# Substitutions in a nanobody modelled against a HIT family protein

Target, a HIT family protein: MKEFTLDDRLANDSVSVAITGLCDVRLMKDRRWPWLVLIPRRPDKSEVFELTPLDRILLTFETDKVASALKTVTGAAKINVGALGNIVRQLHVHVIARFEGDANWPGPVWGYGKAEPYSDEDMNSLIAKLRETLSQ

Starting nanobody: QLQLVESGGGLVQAGGSMRLSCAASGSISFLGAGWHRQAPGKQRELVAAIIEDLIVYDDSVKGRFTISRDNTKNTVYLQMNSLKVEDTAVYYCARIRYADGDYITYWGQGTQVTVSS

The predicted pose of the binder on its target:
């Protein structure tokens, strides 16, 4: 029986926020944008269509909940949602809070500049707010 | 103890209509529900699902079938219109509960739907 294992790059580049019914929800270590990734906890999945039909519906449901929580916590002007995976092949969905005039606005976050780390205090504060909102 | 009671199946002529029902015993709250079907010699396939306000249909039934639920009766329905012989299958109700950090799916026993030409 195969077990789910988080990709090493995702683990190294992010910190845990919450475990939902389907996903490992993580915060990327880049303070330029409040940037979450959702990783369905199913082994050997690289594409959404490889999930069962039910899991695909649940992923949509959880993406909506996480996106709503992120917008509420951050006050974002917009949420960007997408999946790439050209480098990290393990299936993961990005959910990113965007503000007018933020880094690379109105362009996408991918490939722009270099990551700027959070202070531990700021990271932990954001995670705590997200956990609280997601548990409601 | 949780029991799912499926009803509404049977024989119908092509072009006809039928409504399936799936009632859950007790007061357990469900996150969602779905209908699957299994035709002879085929794998069980999703027909329709509802998770809160999110509704999904298989392409083969879009525009003909409607999933709905009545939370006061803890019941889920599948209204099937413009039935085709290809819709002949055993239809299974599924109910989805969120508990202990995971999704738990409960399956009905299945009800036969036969569409005659």
């Amino acid at each position: 029986m195969k077990e789910f294992t988080l990709d090493d790059r995702l683990a190294n580049d992010s910190v845990s926020v919450a475990i939902t019914g389907l996903c490992d929800v993580r915060l990327m270590k880049d303070r330029r944008w409040p940037w979450l990734v959702l990783i369905p906890r199913r082994p050997d999945k690289s594409e959404v269509f490889e999930l069962t039909p039910l899991d695909r519906i649940l992923l949509t449901f959880e993406t909506d909940k996480v996106a709503s929580a992120l917008k509420t916590v951050t006050g974002a002007a917009k949420i960007n949602v997408g999946a790439l995976g050209n480098i990290v092949r393990q299936l993961h969905v990005h959910v990113i809070a965007r503000f007018e005039g933020d880094a690379n606005w109105p362009g996408p976050v991918w490939g722009y500049g270099k990551a700027e780390p959070y202070s531990d205090e700021d990271m932990n504060s954001l995670i705590a707010k997200l956990r609280e909102t997601l548990s409601q | 103890q949780l029991q799912l009671v499926e009803s509404g199946g049977g024989l119908v002529q092509a072009g006809g209509s039928m409504r399936l029902s799936c009632a859950a015993s007790g007061s357990i709250s469900f996150l969602g529900a779905g209908w699957h079907r299994q035709a002879p010699g085929k794998q069980r396939e999703l027909v329709a699902a509802i998770i809160e306000d999110l509704i999904v249909y298989d392409d083969s039934v879009k525009g003909r079938f409607t999933i709905s639920r009545d939370n006061t009766k803890n019941t889920v329905y599948l209204q099937m219109n413009s039935l085709k012989v290809e819709d002949t299958a055993v239809y299974y109700c599924a109910r989805i509960r969120y508990a202990d950090g995971d999704y738990i799916t409960y399956w009905g026993q299945g009800t036969q739907v036969t569409v005659s030409s």

The site combines a helical stretch of the target with a neighbouring loop. On the helix, binder Leu31 (CDR1) and Ile51, Glu52, Leu54 and Val56 (CDR2) cover target Ile57, Thr60 and Phe61, while framework Leu46 meets target Pro53. In CDR3, Ile96 rests on target Leu54, Tyr98 lies against target loop residue Gly21, and Tyr103 spans loop and helix.

Every structure and outcome here is computed, and none is measured. Numbering is sequential along each chain and follows no antibody scheme. Each design is built from and compared with the reference, the best design so far.

## E52W+Y103E

Q: Can I order E52W+Y103E without worrying about losing binding?

A: No, predicted binding drops. In the reference, binder Glu52 lies against target Phe61, while binder Tyr103 contacts target Gly21, Leu22 and Leu58 and hydrogen-bonds to Glu62. A glutamate at 103 removes the ring and may repel Glu62. The design cannot be placed reliably, however, and neither substitution is tested alone.

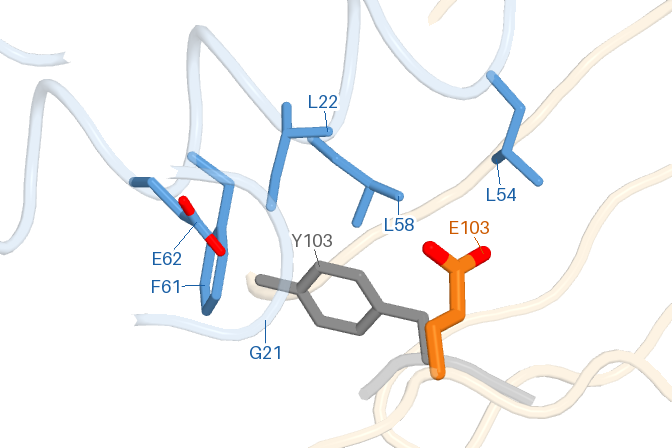
Y103E laid onto the reference pose, with the old side chain gray, the new one orange, and target residues including Leu22, Leu58 and Glu62 blue. Here and below, any dashes link polar atoms that lie close in one sampled model; the discussion ignores those that don't recur across predictions.

## E52I+D102H

Q: If you tried E52I+D102H, what would you anticipate?

A: A decline in predicted binding. Binder Glu52 touches target Phe61, and binder Asp102 only grazes target Gly21. Both substitutions remove a negative charge, but without a dependable model of the new complex, the cause stays open.

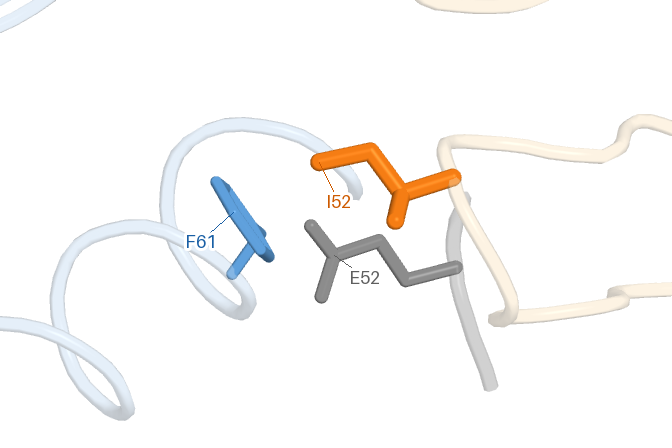
E52I beside target Phe61.

## Y103F

Q: Give me a call on Y103F: keep, cut, or indifferent?

A: Cut; modelled binding worsens, and the nanobody's placement becomes uncertain. Phenylalanine retains the ring that lies against target Leu22 and Leu58 but lacks the hydroxyl. This suggests that the hydrogen bond to target Glu62 matters.

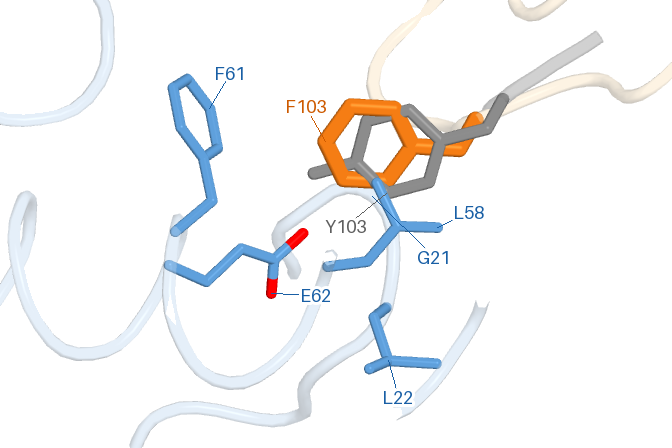
Y103F among target Gly21, Leu22, Leu58, Phe61 and Glu62.

## L31I+Y103M

Q: Should L31I+Y103M be avoided?

A: Yes, binding is expected to drop. Isoleucine moves the branch point of a side chain that meets target Phe61. Methionine is hydrophobic but offers neither tyrosine's ring nor a donor for target Glu62. Either could hurt, and no trustworthy new contacts are available to separate them.

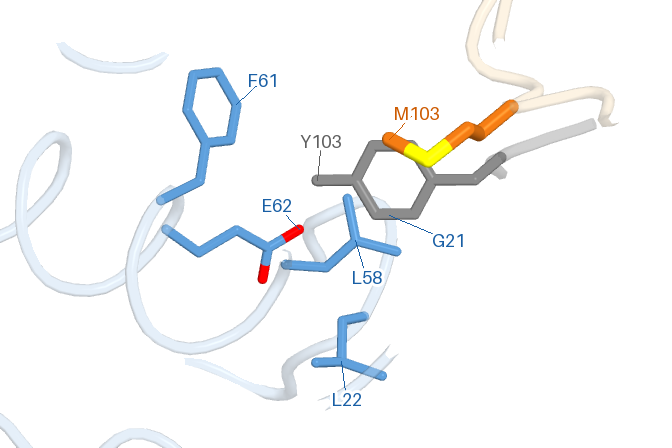
Y103M laid onto the reference pose near target Leu22, Leu58 and Glu62.

## V56I+Y103K

Q: Hypothetically, would V56I+Y103K make binding worse or better?

A: Worse, by prediction, with no well-defined complex. Isoleucine adds bulk where binder Val56 meets target Ile57. Lysine could in principle pair with target Glu62, but it may be a poor substitute for a ring beside two target leucines. The two effects are not separated.

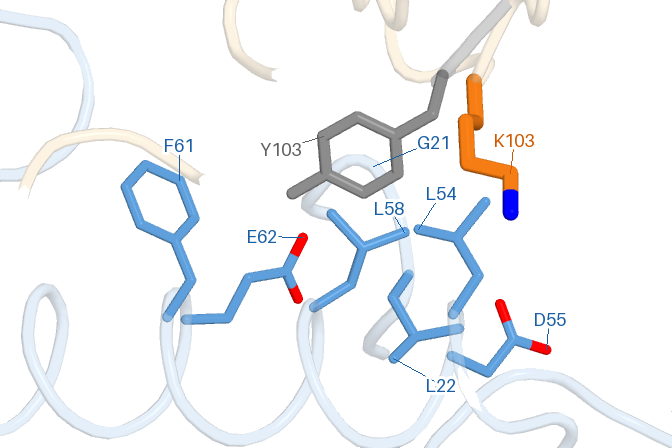
Y103K laid onto the reference pose near target Leu22, Asp55, Leu58 and Glu62.

## L31F

Q: Can you tell me how binding shifts, if at all, with L31F?

A: It shifts downward in the prediction. Binder Leu31 sits against target Phe61, and a larger, stiffer ring may not fit the same space. That remains an inference, because the new arrangement is uncertain.

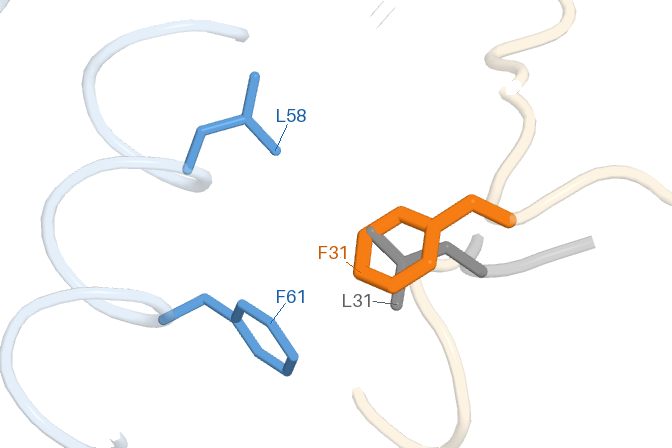
L31F beside target Leu58 and Phe61.

## Y98L+G101N

Q: Can I order Y98L+G101N without risking binding?

A: Yes, predicted binding improves greatly. Binder Gly101 only brushes target Thr20, Gly21 and Arg41, whereas Asn101 settles against target Ile19 and makes a backbone hydrogen bond with Arg41. Binder Leu98 keeps little of tyrosine's contact with Gly21. The new contacts at 101 offer a plausible explanation, though the gain belongs to the pair. This design becomes the reference.

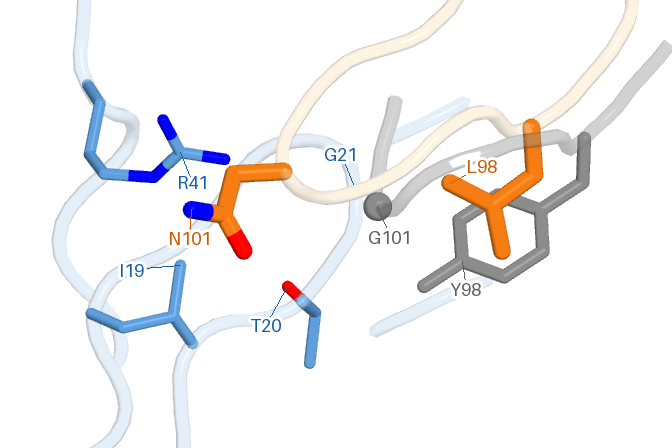
Y98L+G101N with target Ile19, Thr20, Gly21 and Arg41.

## L98V+N101L

Q: What outcome would you anticipate from L98V+N101L?

A: A large decline in computed binding. Valine shortens a side chain that scarcely reaches target Gly21, and leucine replaces the polar residue beside target Ile19 and Arg41. A purely hydrophobic group may suit that spot poorly, but there is no reliable pose to confirm it.

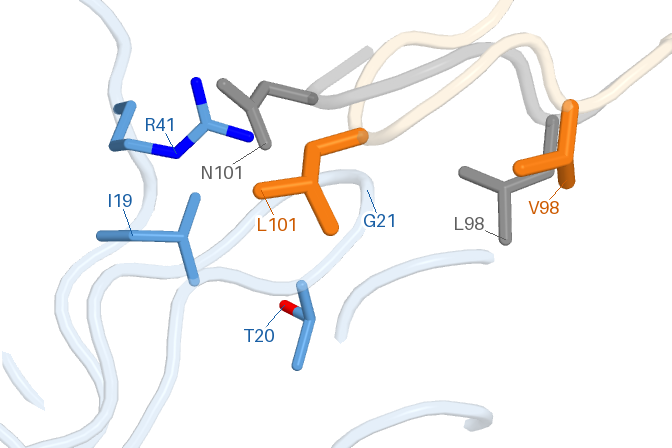
L98V+N101L laid onto the reference pose near target Ile19, Gly21 and Arg41.

## V56I+Y103F

Q: What is your call on V56I+Y103F: keep, cut, or indifferent?

A: Cut; predicted binding worsens sharply, and the docking is unclear. Losing the hydroxyl that bonds to target Glu62 is a likely cause, given the result for Y103F alone. Extra bulk against target Ile57 may contribute.

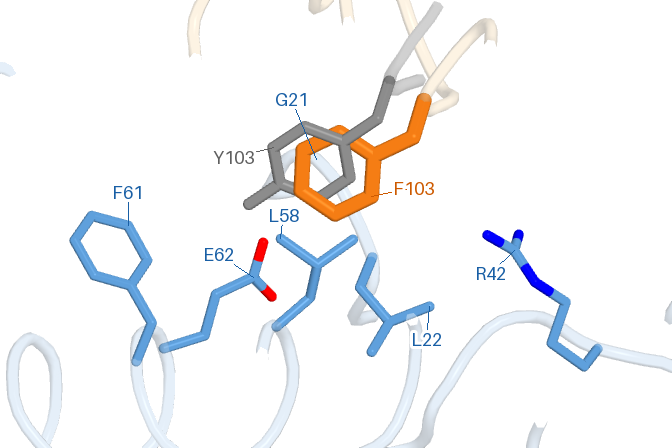
Y103F with target residues including Leu22, Arg42, Leu58 and Glu62.

## V56S+T105I

Q: Should V56S+T105I be avoided?

A: No, it boosts predicted binding. Binder Ser56, though smaller and more polar than valine, still meets target Ile57. The more hydrophobic binder Ile105 only skims target Leu54, as threonine does. These contacts do not explain the gain or assign it to either substitution. Both carry forward into the new reference.

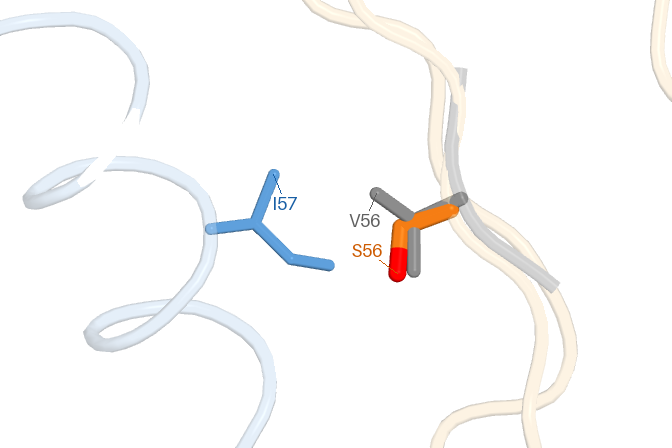
V56S beside target Ile57.

## L98Y+N101T

Q: Would L98Y+N101T make this nanobody worse or better at binding?

A: Worse, as modelled. Binder Tyr98 regains fuller contact with target Gly21, and Thr101 preserves both the contact with target Ile19 and the backbone hydrogen bond to Arg41. No lost interaction accounts for the decline.

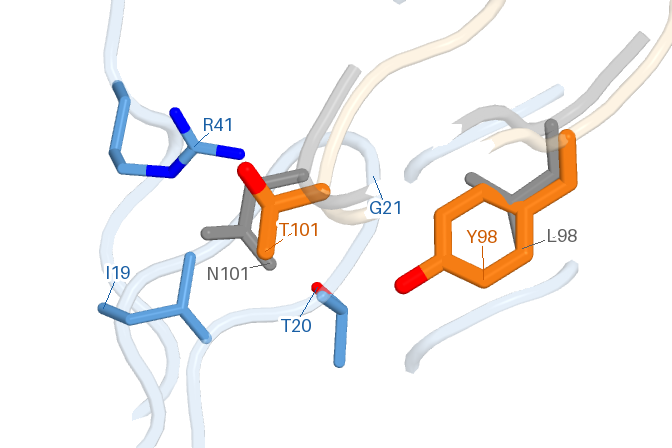
L98Y+N101T with target Ile19, Thr20, Gly21 and Arg41.

## L54P+Y103F

Q: How does binding shift, if at all, with L54P+Y103F?

A: Predicted binding shifts far downward, leaving no convincing complex. Binder Leu54 covers target Ile57, Thr60 and Phe61 in the reference. Proline has less reach and may distort CDR2, while Phe103 again cannot hydrogen-bond to target Glu62. Proline's own share of the loss is unknown.

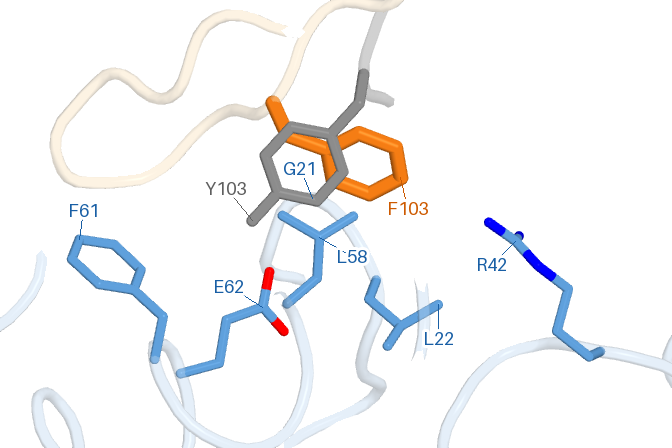
Y103F near target Gly21, Leu22, Leu58, Phe61 and Glu62.

## L98H+N101D

Q: Can I order L98H+N101D without worrying about losing binding?

A: Yes, binding is expected to hold about steady. Binder Asp101, close to asparagine in shape, keeps the contact with target Ile19 and the backbone hydrogen bond to Arg41. Binder His98 adds a hydrogen bond to the backbone of target Gly21, yet the pair brings no clear gain. The reference stays unchanged.

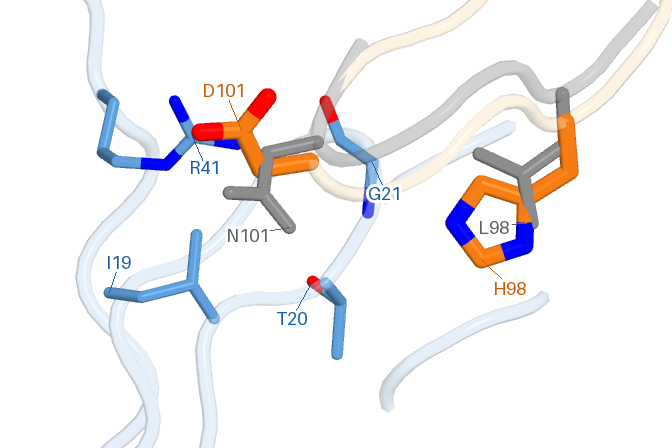
L98H+N101D with target Ile19, Thr20, Gly21 and Arg41.

## L98Y+N101G

Q: If you tried L98Y+N101G, what would you expect?

A: A steep decline in predicted binding. Binder Tyr98 again lies against target Gly21, but Gly101 loses target Ile19 and Arg41 and merely grazes Thr20 and Gly21. This design differs from L98Y+N101T only at 101 and falls further, which supports a role for those lost contacts.

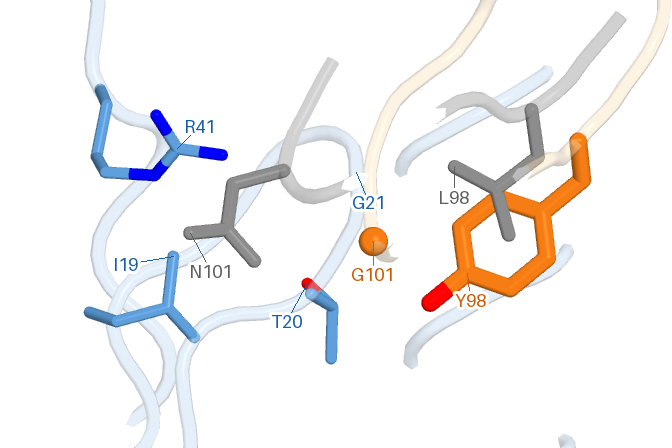
L98Y+N101G with target Ile19, Thr20, Gly21 and Arg41.

## D102H

Q: Give me a call on D102H: keep, cut, or indifferent?

A: Keep; predicted binding improves, and this design becomes the reference. Aspartate and histidine both make only glancing contact with target Gly21, so the contacts leave the gain unexplained. The result casts suspicion on E52I in the earlier E52I+D102H design, although the surrounding sequence differs.

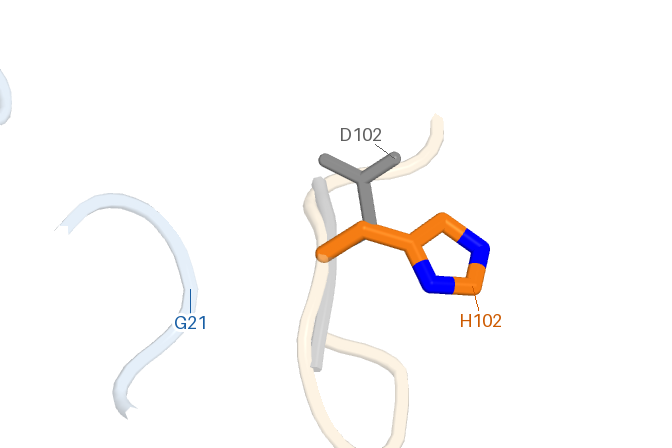
D102H beside target Gly21.

## The resulting nanobody and what the target wants

The best design overall is V56S+Y98L+G101N+D102H+T105I: QLQLVESGGGLVQAGGSMRLSCAASGSISFLGAGWHRQAPGKQRELVAAIIEDLISYDDSVKGRFTISRDNTKNTVYLQMNSLKVEDTAVYYCARIRLADNHYIIYWGQGTQVTVSS

Its predicted binding is far better than that of the starting nanobody, and its interface is modelled with confidence.

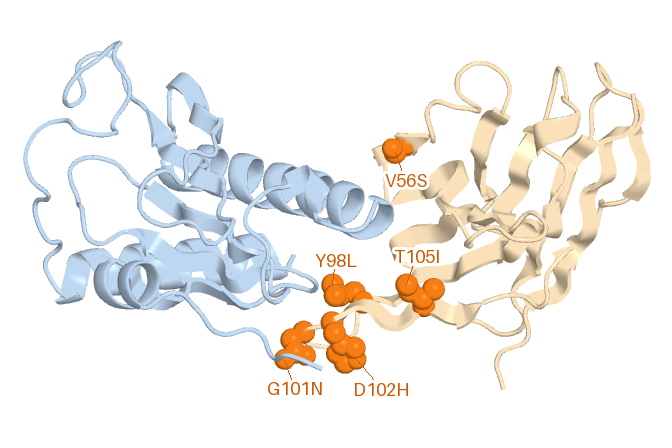
The whole final complex, with the target pale blue, the binder pale orange, and side chains that differ from the start as orange spheres.

Along the target helix, the predictions favor a largely hydrophobic cover: binder Leu31, Ile51 and Leu54 around target Phe61, binder Leu46 on target Pro53, and binder Ile96 on target Leu54. Binder Glu52 also meets Phe61 and, in the final model, forms a salt bridge with target Lys65.

In CDR3, they favor tyrosine at 103, with its ring against target Leu22 and Leu58 and its hydroxyl serving Glu62. Position 101 does best with a compact polar residue that engages target Ile19 and Arg41: asparagine paired with Leu98, or aspartate paired with His98. Binder His102 and the Ser56 and Ile105 pair are also favored, for unclear reasons.

The predictions argue against phenylalanine at binder position 31, glycine at 101, and replacing Tyr103, even with phenylalanine. Hydrophobic residues at 52, proline at 54, isoleucine at 31 or 56, and leucine or threonine at 101 also call for caution, though each appears only alongside another substitution.